Designing a minibinder for a SUKH-4 immunity protein

The target is a SUKH-4 immunity protein from a toxin-antitoxin system of Micromonosporaceae.

Target sequence: MPADDAQLWQLLRSLDDPDHLEFPANYNHRRARARFNQLAERLDRDFGGQCLVDREVQDASFHGRIDIPAAATATGEQLVIVISNFGDLAVLALENPGVWDDEEAAQVLHPNDTTRIRTALDDLGYTLIPEGPLWKRYDGPGGTLAPDDPWWTRYFDYL

Its site is mostly loops. It includes a stretch from Asp19 to Asn28, the helical residues His29, Arg30 and Arg33, a loop around Asp59, and Leu145, Ala146 and the chain's end at Leu159. The binder has 92 residues and meets this surface with two helices and the loop between them.

Starting binder: SNYYKFMKNPSDVKAALEELKNEAKKLLNQIWEVIDMDNPDDMNKLAELYKKLRLLVVQAEKAGDDLDKLKKIAEEYEDLIEEIKEFLKKVQ

A model of the two together, with the target as the first chain:
């Protein structure tokens, strides 16, 4: 995870290549899929075999989603892991992306859940980033199809 | 096929658009299974196809309940699906 807000935004802007809006340069779909399947198998095992996995690749920016149902979490709420094809970026969201702000989520998230998820992401080479900053209006050179799209759309949009 | 041309209810055309979107997504997923990711022309074509699909999704959202616009978008989906099918044949 980036150490501070400045490092986060340096990372996010460095990944924003206007020549590769749909998927990153040198994107290898089979390798990305294999790593995501390993993550899904790891999290499914760690949370008792109850995870729901979405492997659909849309415009290549969004790689996949893993839902950990409320009954399986120590948090007592559904947890969602979303993977981007850009920068090996990962987001952990409480309930669903866009529902909770980062400060509210931090007060509710149980450390047993977040430790399991962070460790799995780290072991597989993903970069966990905070969700909140991604809801800021996109202001990069890559452009979006809608004028008020957030940075979320740049890296995690789903068709 | 062209069954949406005779629909009179915008919600029925929207359901047909969702089916067309899902068919396009299914074909694009098949391309990922066979494409040579080291071929830059083919990867650029794949990116173009994804961009066209996204533009149609946005146009359908903006069309609201405009039946004529929704039907035109359905025709554009059919054209895109044929383009995707031709590309799938090329890379297989």

All structures and outcomes are computed rather than measured, with binding changes reflecting how a structure prediction model rates each interface. Every round alters the best design so far and is compared with it. Residues below belong to the binder unless marked as the target's.

Problem: In round 1, what happens with phenylalanine in place of Tyr50 and glutamate in place of Lys51, both on the second helix?

Solution: Computed binding goes down, so the starting design stays. Tyr50 rests against target Asp59, whereas Phe50 meets target Glu22, Phe23, Val57 and Ala60, and Arg54 loses target Leu159. Position 51 only grazes target Glu22 either way, but an acid near that acid may be unfavorable.

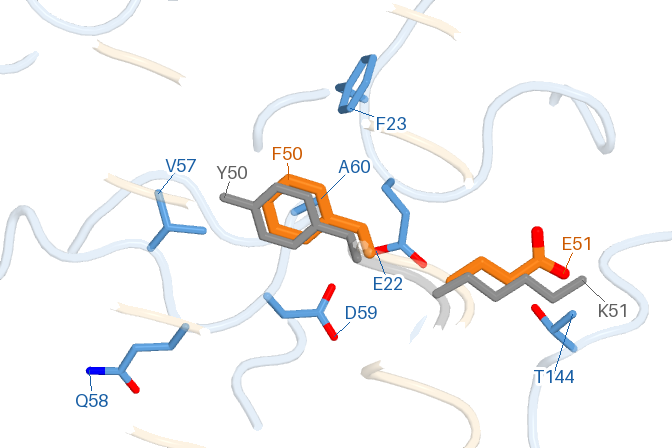
Phenylalanine in place of Tyr50 and glutamate in place of Lys51 near target Glu22, Phe23 and Asp59, with old side chains gray, new ones orange and target residues blue. Here and below, any dashes link polar atoms that lie close in one sampled model; the text counts only contacts that most of the models share.

Problem: How does round 2 fare, with glycine in place of Ala47 and isoleucine in place of Leu53 on the second helix?

Solution: Predicted binding is about the same, and neither is kept. Glycine gives up most of alanine's contact with target Phe23. Isoleucine still meets target Leu159, which Lys21 now also reaches, so small losses and gains may cancel.

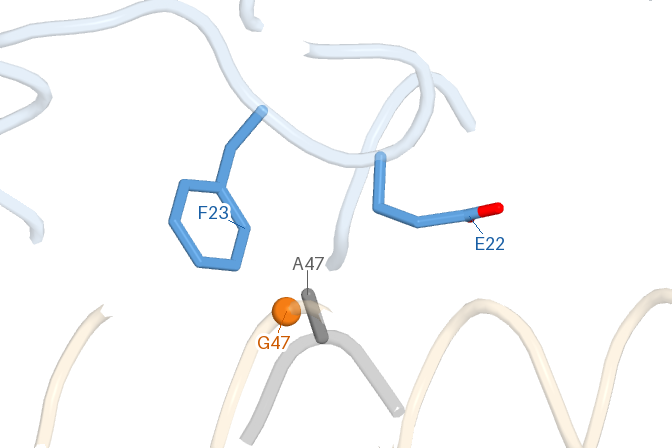
Glycine in place of Ala47 beside target Glu22 and Phe23.

Problem: Round 3 puts isoleucine in place of both Arg54 and Val57, farther along that helix. What follows?

Solution: The pair is expected to reduce affinity and is dropped. Position 54 keeps target Leu159 but trades target Leu145 for Leu21 and Tyr158. Position 57 loosens against target Leu159, Val58 loses target Leu145, and Met37 loses target Asn28. The new hydrophobic contacts apparently do not repay these losses.

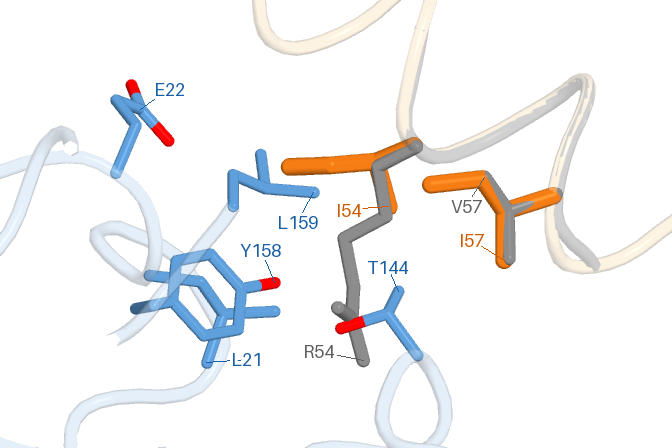
Isoleucine in place of Arg54 and Val57 near target Leu21, Tyr158 and Leu159, with the old binder overlaid on the new pose.

Problem: What does asparagine in place of Trp32, on the first helix, do in round 4?

Solution: It is predicted to weaken binding greatly, so Trp32 stays. Tryptophan lies against target Phe23, Tyr27 and His29, and the variant cannot be placed reliably on the target. A small polar side chain probably cannot cover this aromatic patch as the broad indole ring does.

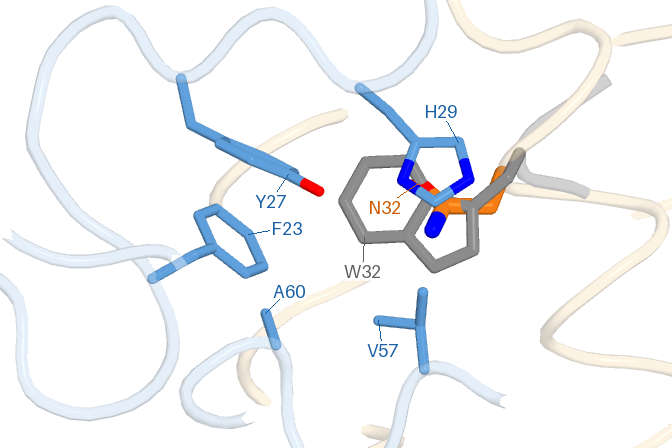
Asparagine in place of Trp32, overlaid on the earlier pose near target Phe23, Tyr27 and His29.

Problem: Round 5 tries asparagine in place of Arg54 and isoleucine in place of Leu55 on the second helix. How does it compare?

Solution: It underperforms in silico and is set aside. Both original residues lean on target Leu145. Asn54 meets target Tyr158 and Leu159, and Ile55 only brushes target Leu145. As in round 3, uncovering that leucine may be the cost.

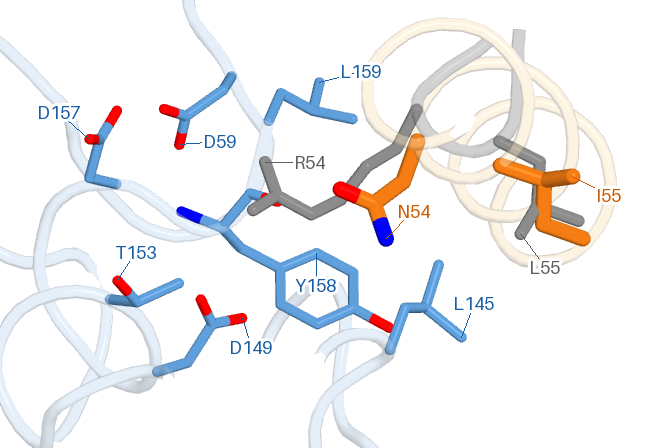
Asparagine in place of Arg54 and isoleucine in place of Leu55 near target Leu145, Tyr158 and Leu159.

Problem: What comes of round 6, with aspartate in place of Glu33 on the first helix and serine in place of Tyr50?

Solution: The variant scores below the starting design and is discarded. Glu33 has a backbone hydrogen bond to target Arg30, and Tyr50 touches target Asp59, but the new pose is too uncertain to compare. Either shortened side chain could be responsible.

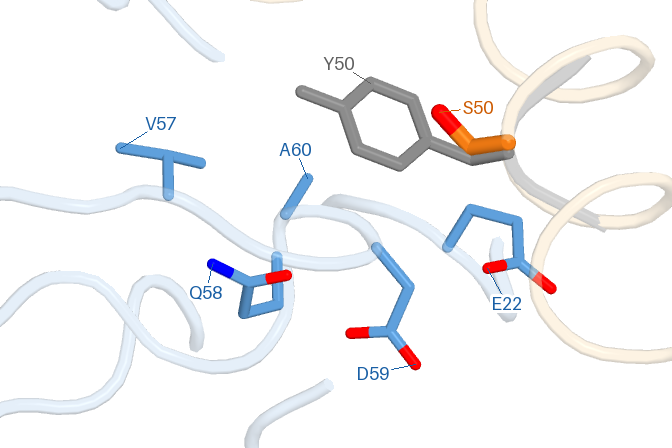
Serine in place of Tyr50, overlaid on the earlier pose near target Glu22 and Asp59.

Problem: Round 7 puts glutamate in place of both Met37, in the connecting loop, and Ala47. What is the effect?

Solution: The pair is expected to enhance affinity, giving a new best design so far. Met37 simply rests against target Asn28, His29 and Arg30, whereas Glu37 hydrogen-bonds to the backbone of the latter two and forms a salt bridge with the arginine. Glu47 keeps alanine's contact with target Phe23 and adds a hydrogen bond to target His20, while Lys21 gains target Leu159. Both acids find polar partners, so either may contribute.

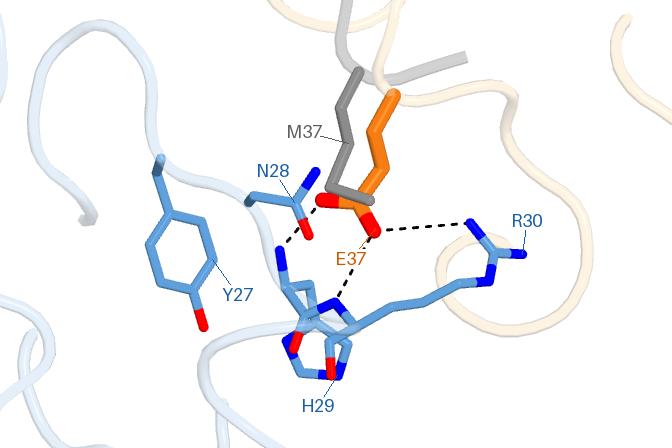
Glutamate in place of Met37 beside target Asn28, His29 and Arg30.

Problem: In round 8, what does lysine in place of Tyr50 do?

Solution: Computed binding holds roughly level, and Tyr50 stays. Lysine forms salt bridges with target Glu22 and Asp59 but leaves target Phe23, which the tyrosine now touches. Arg54 also loses its salt bridge to target Asp157, so the new charge pairing may only offset the losses.

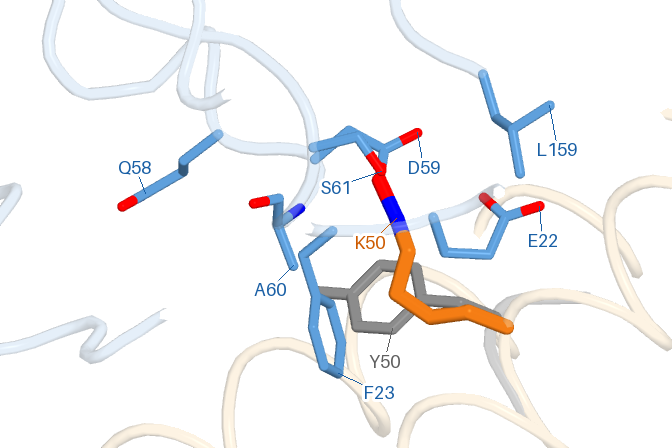
Lysine in place of Tyr50 near target Glu22, Phe23 and Asp59.

Problem: How about glutamine in place of Glu33 and tryptophan in place of Glu37, in round 9?

Solution: They are predicted to weaken binding and are not kept. Both positions lose their bonds to target Arg30. Trp37 lies against target Tyr27 and His29, but a ring probably cannot stand in for a carboxylate that accepts backbone hydrogen bonds. Contacts shift elsewhere too, with Arg54 losing a salt bridge to target Glu22.

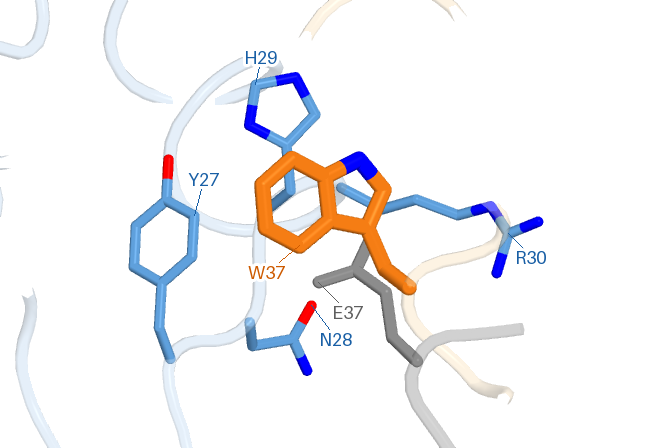
Tryptophan in place of Glu37 near target Tyr27, His29 and Arg30.

Problem: Round 10 has alanine in place of Lys25, on the first helix, and aspartate in place of Glu37. Where does it land?

Solution: It scores about level, leaving the best design so far unchanged. Ala25 touches target Gln58 instead of target Asp59 and Leu159, and Arg54 switches partners. Asp37 loses the salt bridge but keeps the hydrogen bonds to the backbone of target His29 and Arg30, which suggests that these matter more.

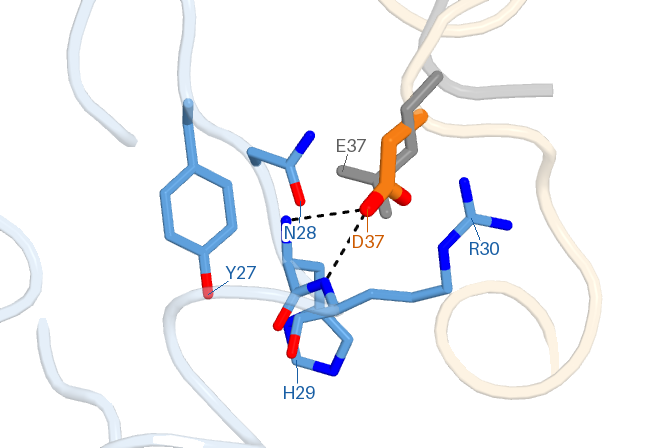
Aspartate in place of Glu37 beside target Asn28, His29 and Arg30.

Problem: What results from tyrosine in place of Leu53 and phenylalanine in place of Leu55 in round 11?

Solution: Expected affinity hardly moves, and both leucines stay. Tyr53 only skims target Gln58 and Leu159, where leucine sits against the latter, and position 55 has no lasting contact in either design. Lys21, Lys25 and Arg54 lose interactions near the target's chain end, at no evident cost.

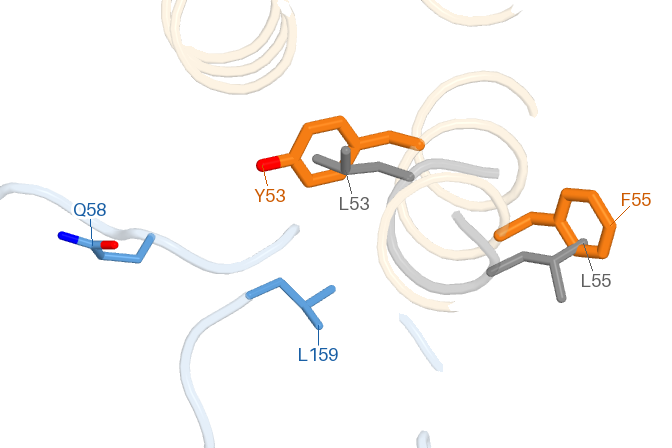
Tyrosine in place of Leu53 and phenylalanine in place of Leu55, with target Gln58 and Leu159.

Problem: Round 12 alters the connecting loop, with glutamate in place of Ile35 and glutamine in place of Glu37. What happens?

Solution: Computed binding goes down, and the pair is dropped. Position 35 keeps its backbone hydrogen bond to target Arg30. Gln37 still bonds to target His29 but loses both the hydrogen bond and the salt bridge to target Arg30, pointing to a preference for negative charge at 37.

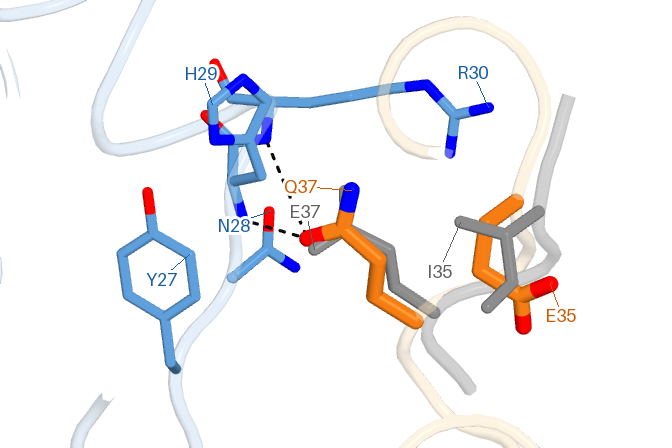
Glutamine in place of Glu37 and glutamate in place of Ile35 near target His29 and Arg30.

Problem: How does round 13 go, with leucine in place of Val34, on the first helix, and lysine in place of Glu37?

Solution: It scores far below the best design so far and is discarded. No trustworthy pose emerges. Val34 has only a glancing contact with target Arg30, so the likelier cause is a positive charge replacing the acid paired with that arginine, though neither substitution is tested alone.

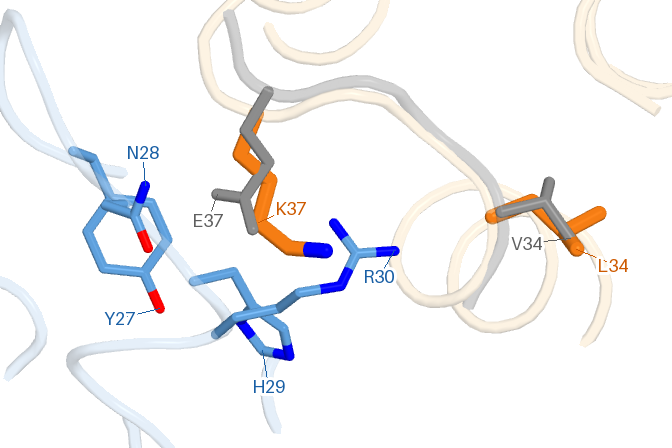
Lysine in place of Glu37 and leucine in place of Val34, overlaid on the earlier pose near target His29 and Arg30.

Problem: Round 14 puts leucine in place of Lys5, in a loop near the binder's start, and phenylalanine in place of Tyr50. What is the outcome?

Solution: The variant outperforms in silico, and both substitutions carry forward. Position 5 has no stable target contact before or after. Phe50 keeps target Glu22 and Asp59 but loses target Phe23, and Arg54 loses its salt bridge to target Asp157, so the contacts do not explain the gain. Phe50 also appears in round 1, hinting that Glu51 or the different background causes that decline.

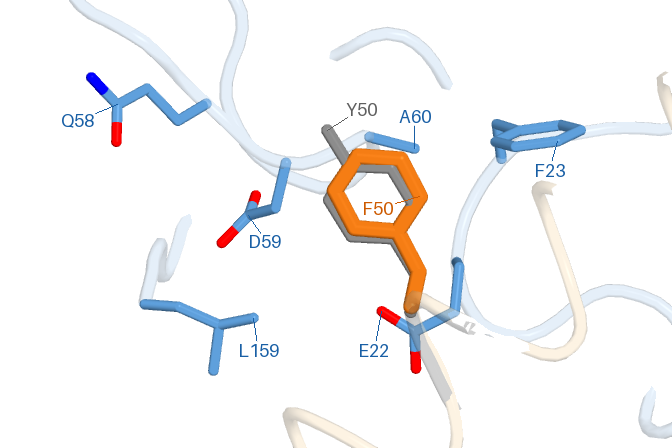
Phenylalanine in place of Tyr50 near target Glu22, Phe23 and Asp59.

Problem: What does histidine in place of Lys51 do in round 15?

Solution: It is predicted to strengthen binding and is kept. Lysine merely touches target Glu22, whereas histidine also hydrogen-bonds to it. Glu47 gains hydrogen bonds to the backbone of target Leu21 and Glu22, and Lys62 to that of target Leu145. The compact ring may let the second helix settle more snugly.

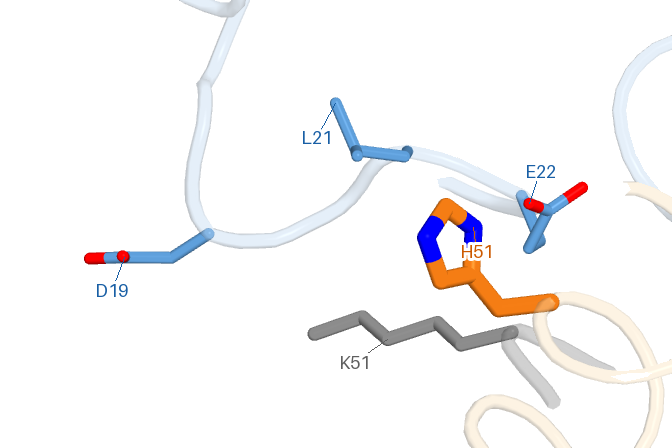
Histidine in place of Lys51 near target Asp19, Leu21 and Glu22.

Problem: Round 16 brings arginine in place of Ile35 and, on the second helix, valine in place of Met43. How does it fare?

Solution: Computed binding goes down sharply, so neither stays. Position 35 loses its backbone hydrogen bond to target Arg30, and valine lacks methionine's contact with target Phe23. Glu37 also slips off target Asn28 and His29. Repulsion between the arginines, lost hydrophobic contact or both could explain this.

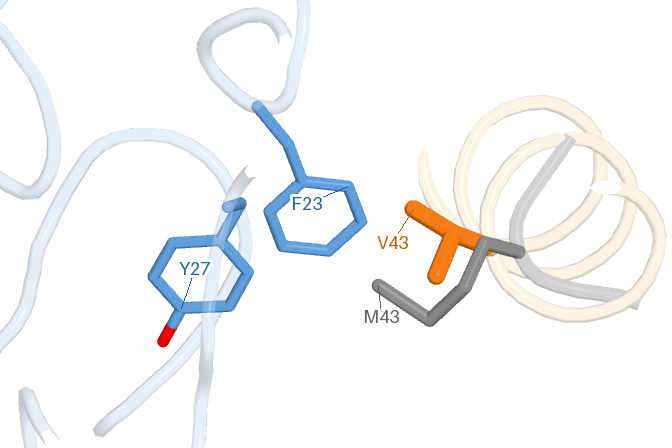
Valine in place of Met43 near target Phe23 and Tyr27.

Problem: What follows from leucine in place of Glu37 and tyrosine in place of His51 in round 17?

Solution: The pair is expected to reduce affinity and is set aside. Leu37 retains only the contact with target Asn28. Tyr51 touches target Glu22 and Leu145 but lacks histidine's hydrogen bond. Both positions give up polar bonds, which plausibly accounts for the decline.

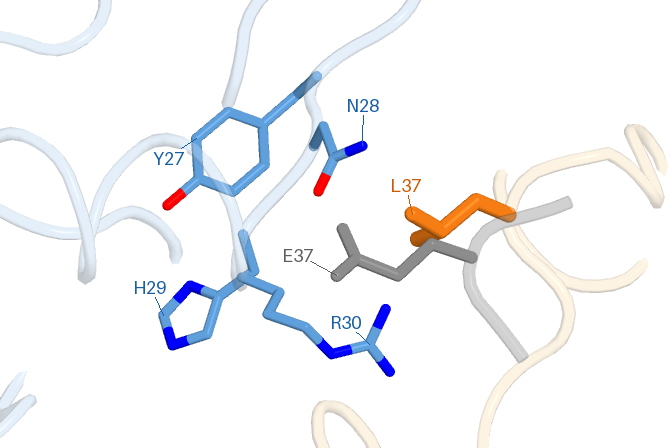
Leucine in place of Glu37 beside target Asn28, His29 and Arg30.

Problem: In round 18, what is the effect of leucine in place of Phe50 and alanine in place of Lys62, both on the second helix?

Solution: Computed binding goes up, and both are kept. Phe50 by now rests only on target Glu22, while leucine also reaches target Phe23 and Ala60. Ala62 gives up lysine's hydrogen bond to target Leu145. A closer fit at 50 seems the likelier cause, but the two effects are not separated.

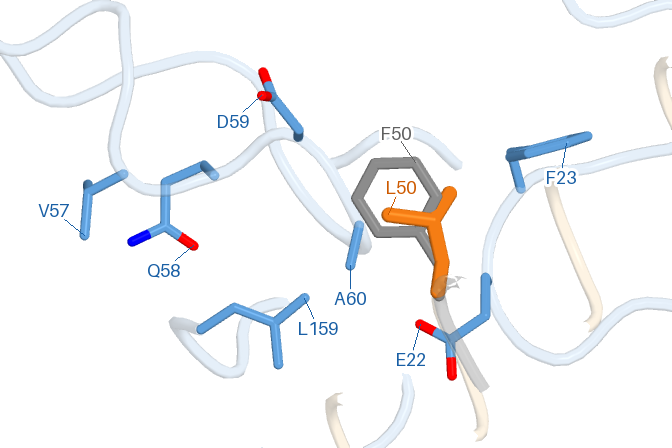
Leucine in place of Phe50 near target Glu22, Phe23 and Ala60.

The round 18 design is the best overall, differing from the start by Leu5, Glu37, Glu47, Leu50, His51 and Ala62. It scores far above the starting design, and its interface is predicted with confidence.

Final binder: SNYYLFMKNPSDVKAALEELKNEAKKLLNQIWEVIDEDNPDDMNKLEELLHKLRLLVVQAEAAGDDLDKLKKIAEEYEDLIEEIKEFLKKVQ

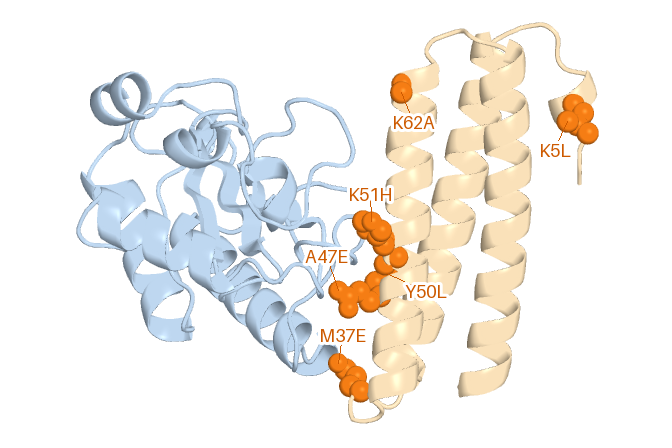
The final complex, with the target pale blue, the binder pale orange and side chains that differ from the start as orange spheres.

The predictions favor a large aromatic residue at binder position 32, against target Phe23, Tyr27 and His29, and an acid at 37 that bonds to the backbone of target His29 and Arg30. On the second helix they favor Glu47 and His51 as hydrogen-bond partners for the target loop from His20 to Glu22, with leucine at 50. Arg54 pairs with target Glu22 and Asp157 and, with its hydrophobic neighbors, covers target Leu145 and Leu159. Positions 25 and 53 appear more tolerant.

The predictions disfavor a small polar residue at 32. On the less certain evidence of paired substitutions, they also disfavor neutral or positive residues at 37, shorter side chains at 54, serine at 50, an acid at 51, and arginine at 35 together with valine at 43.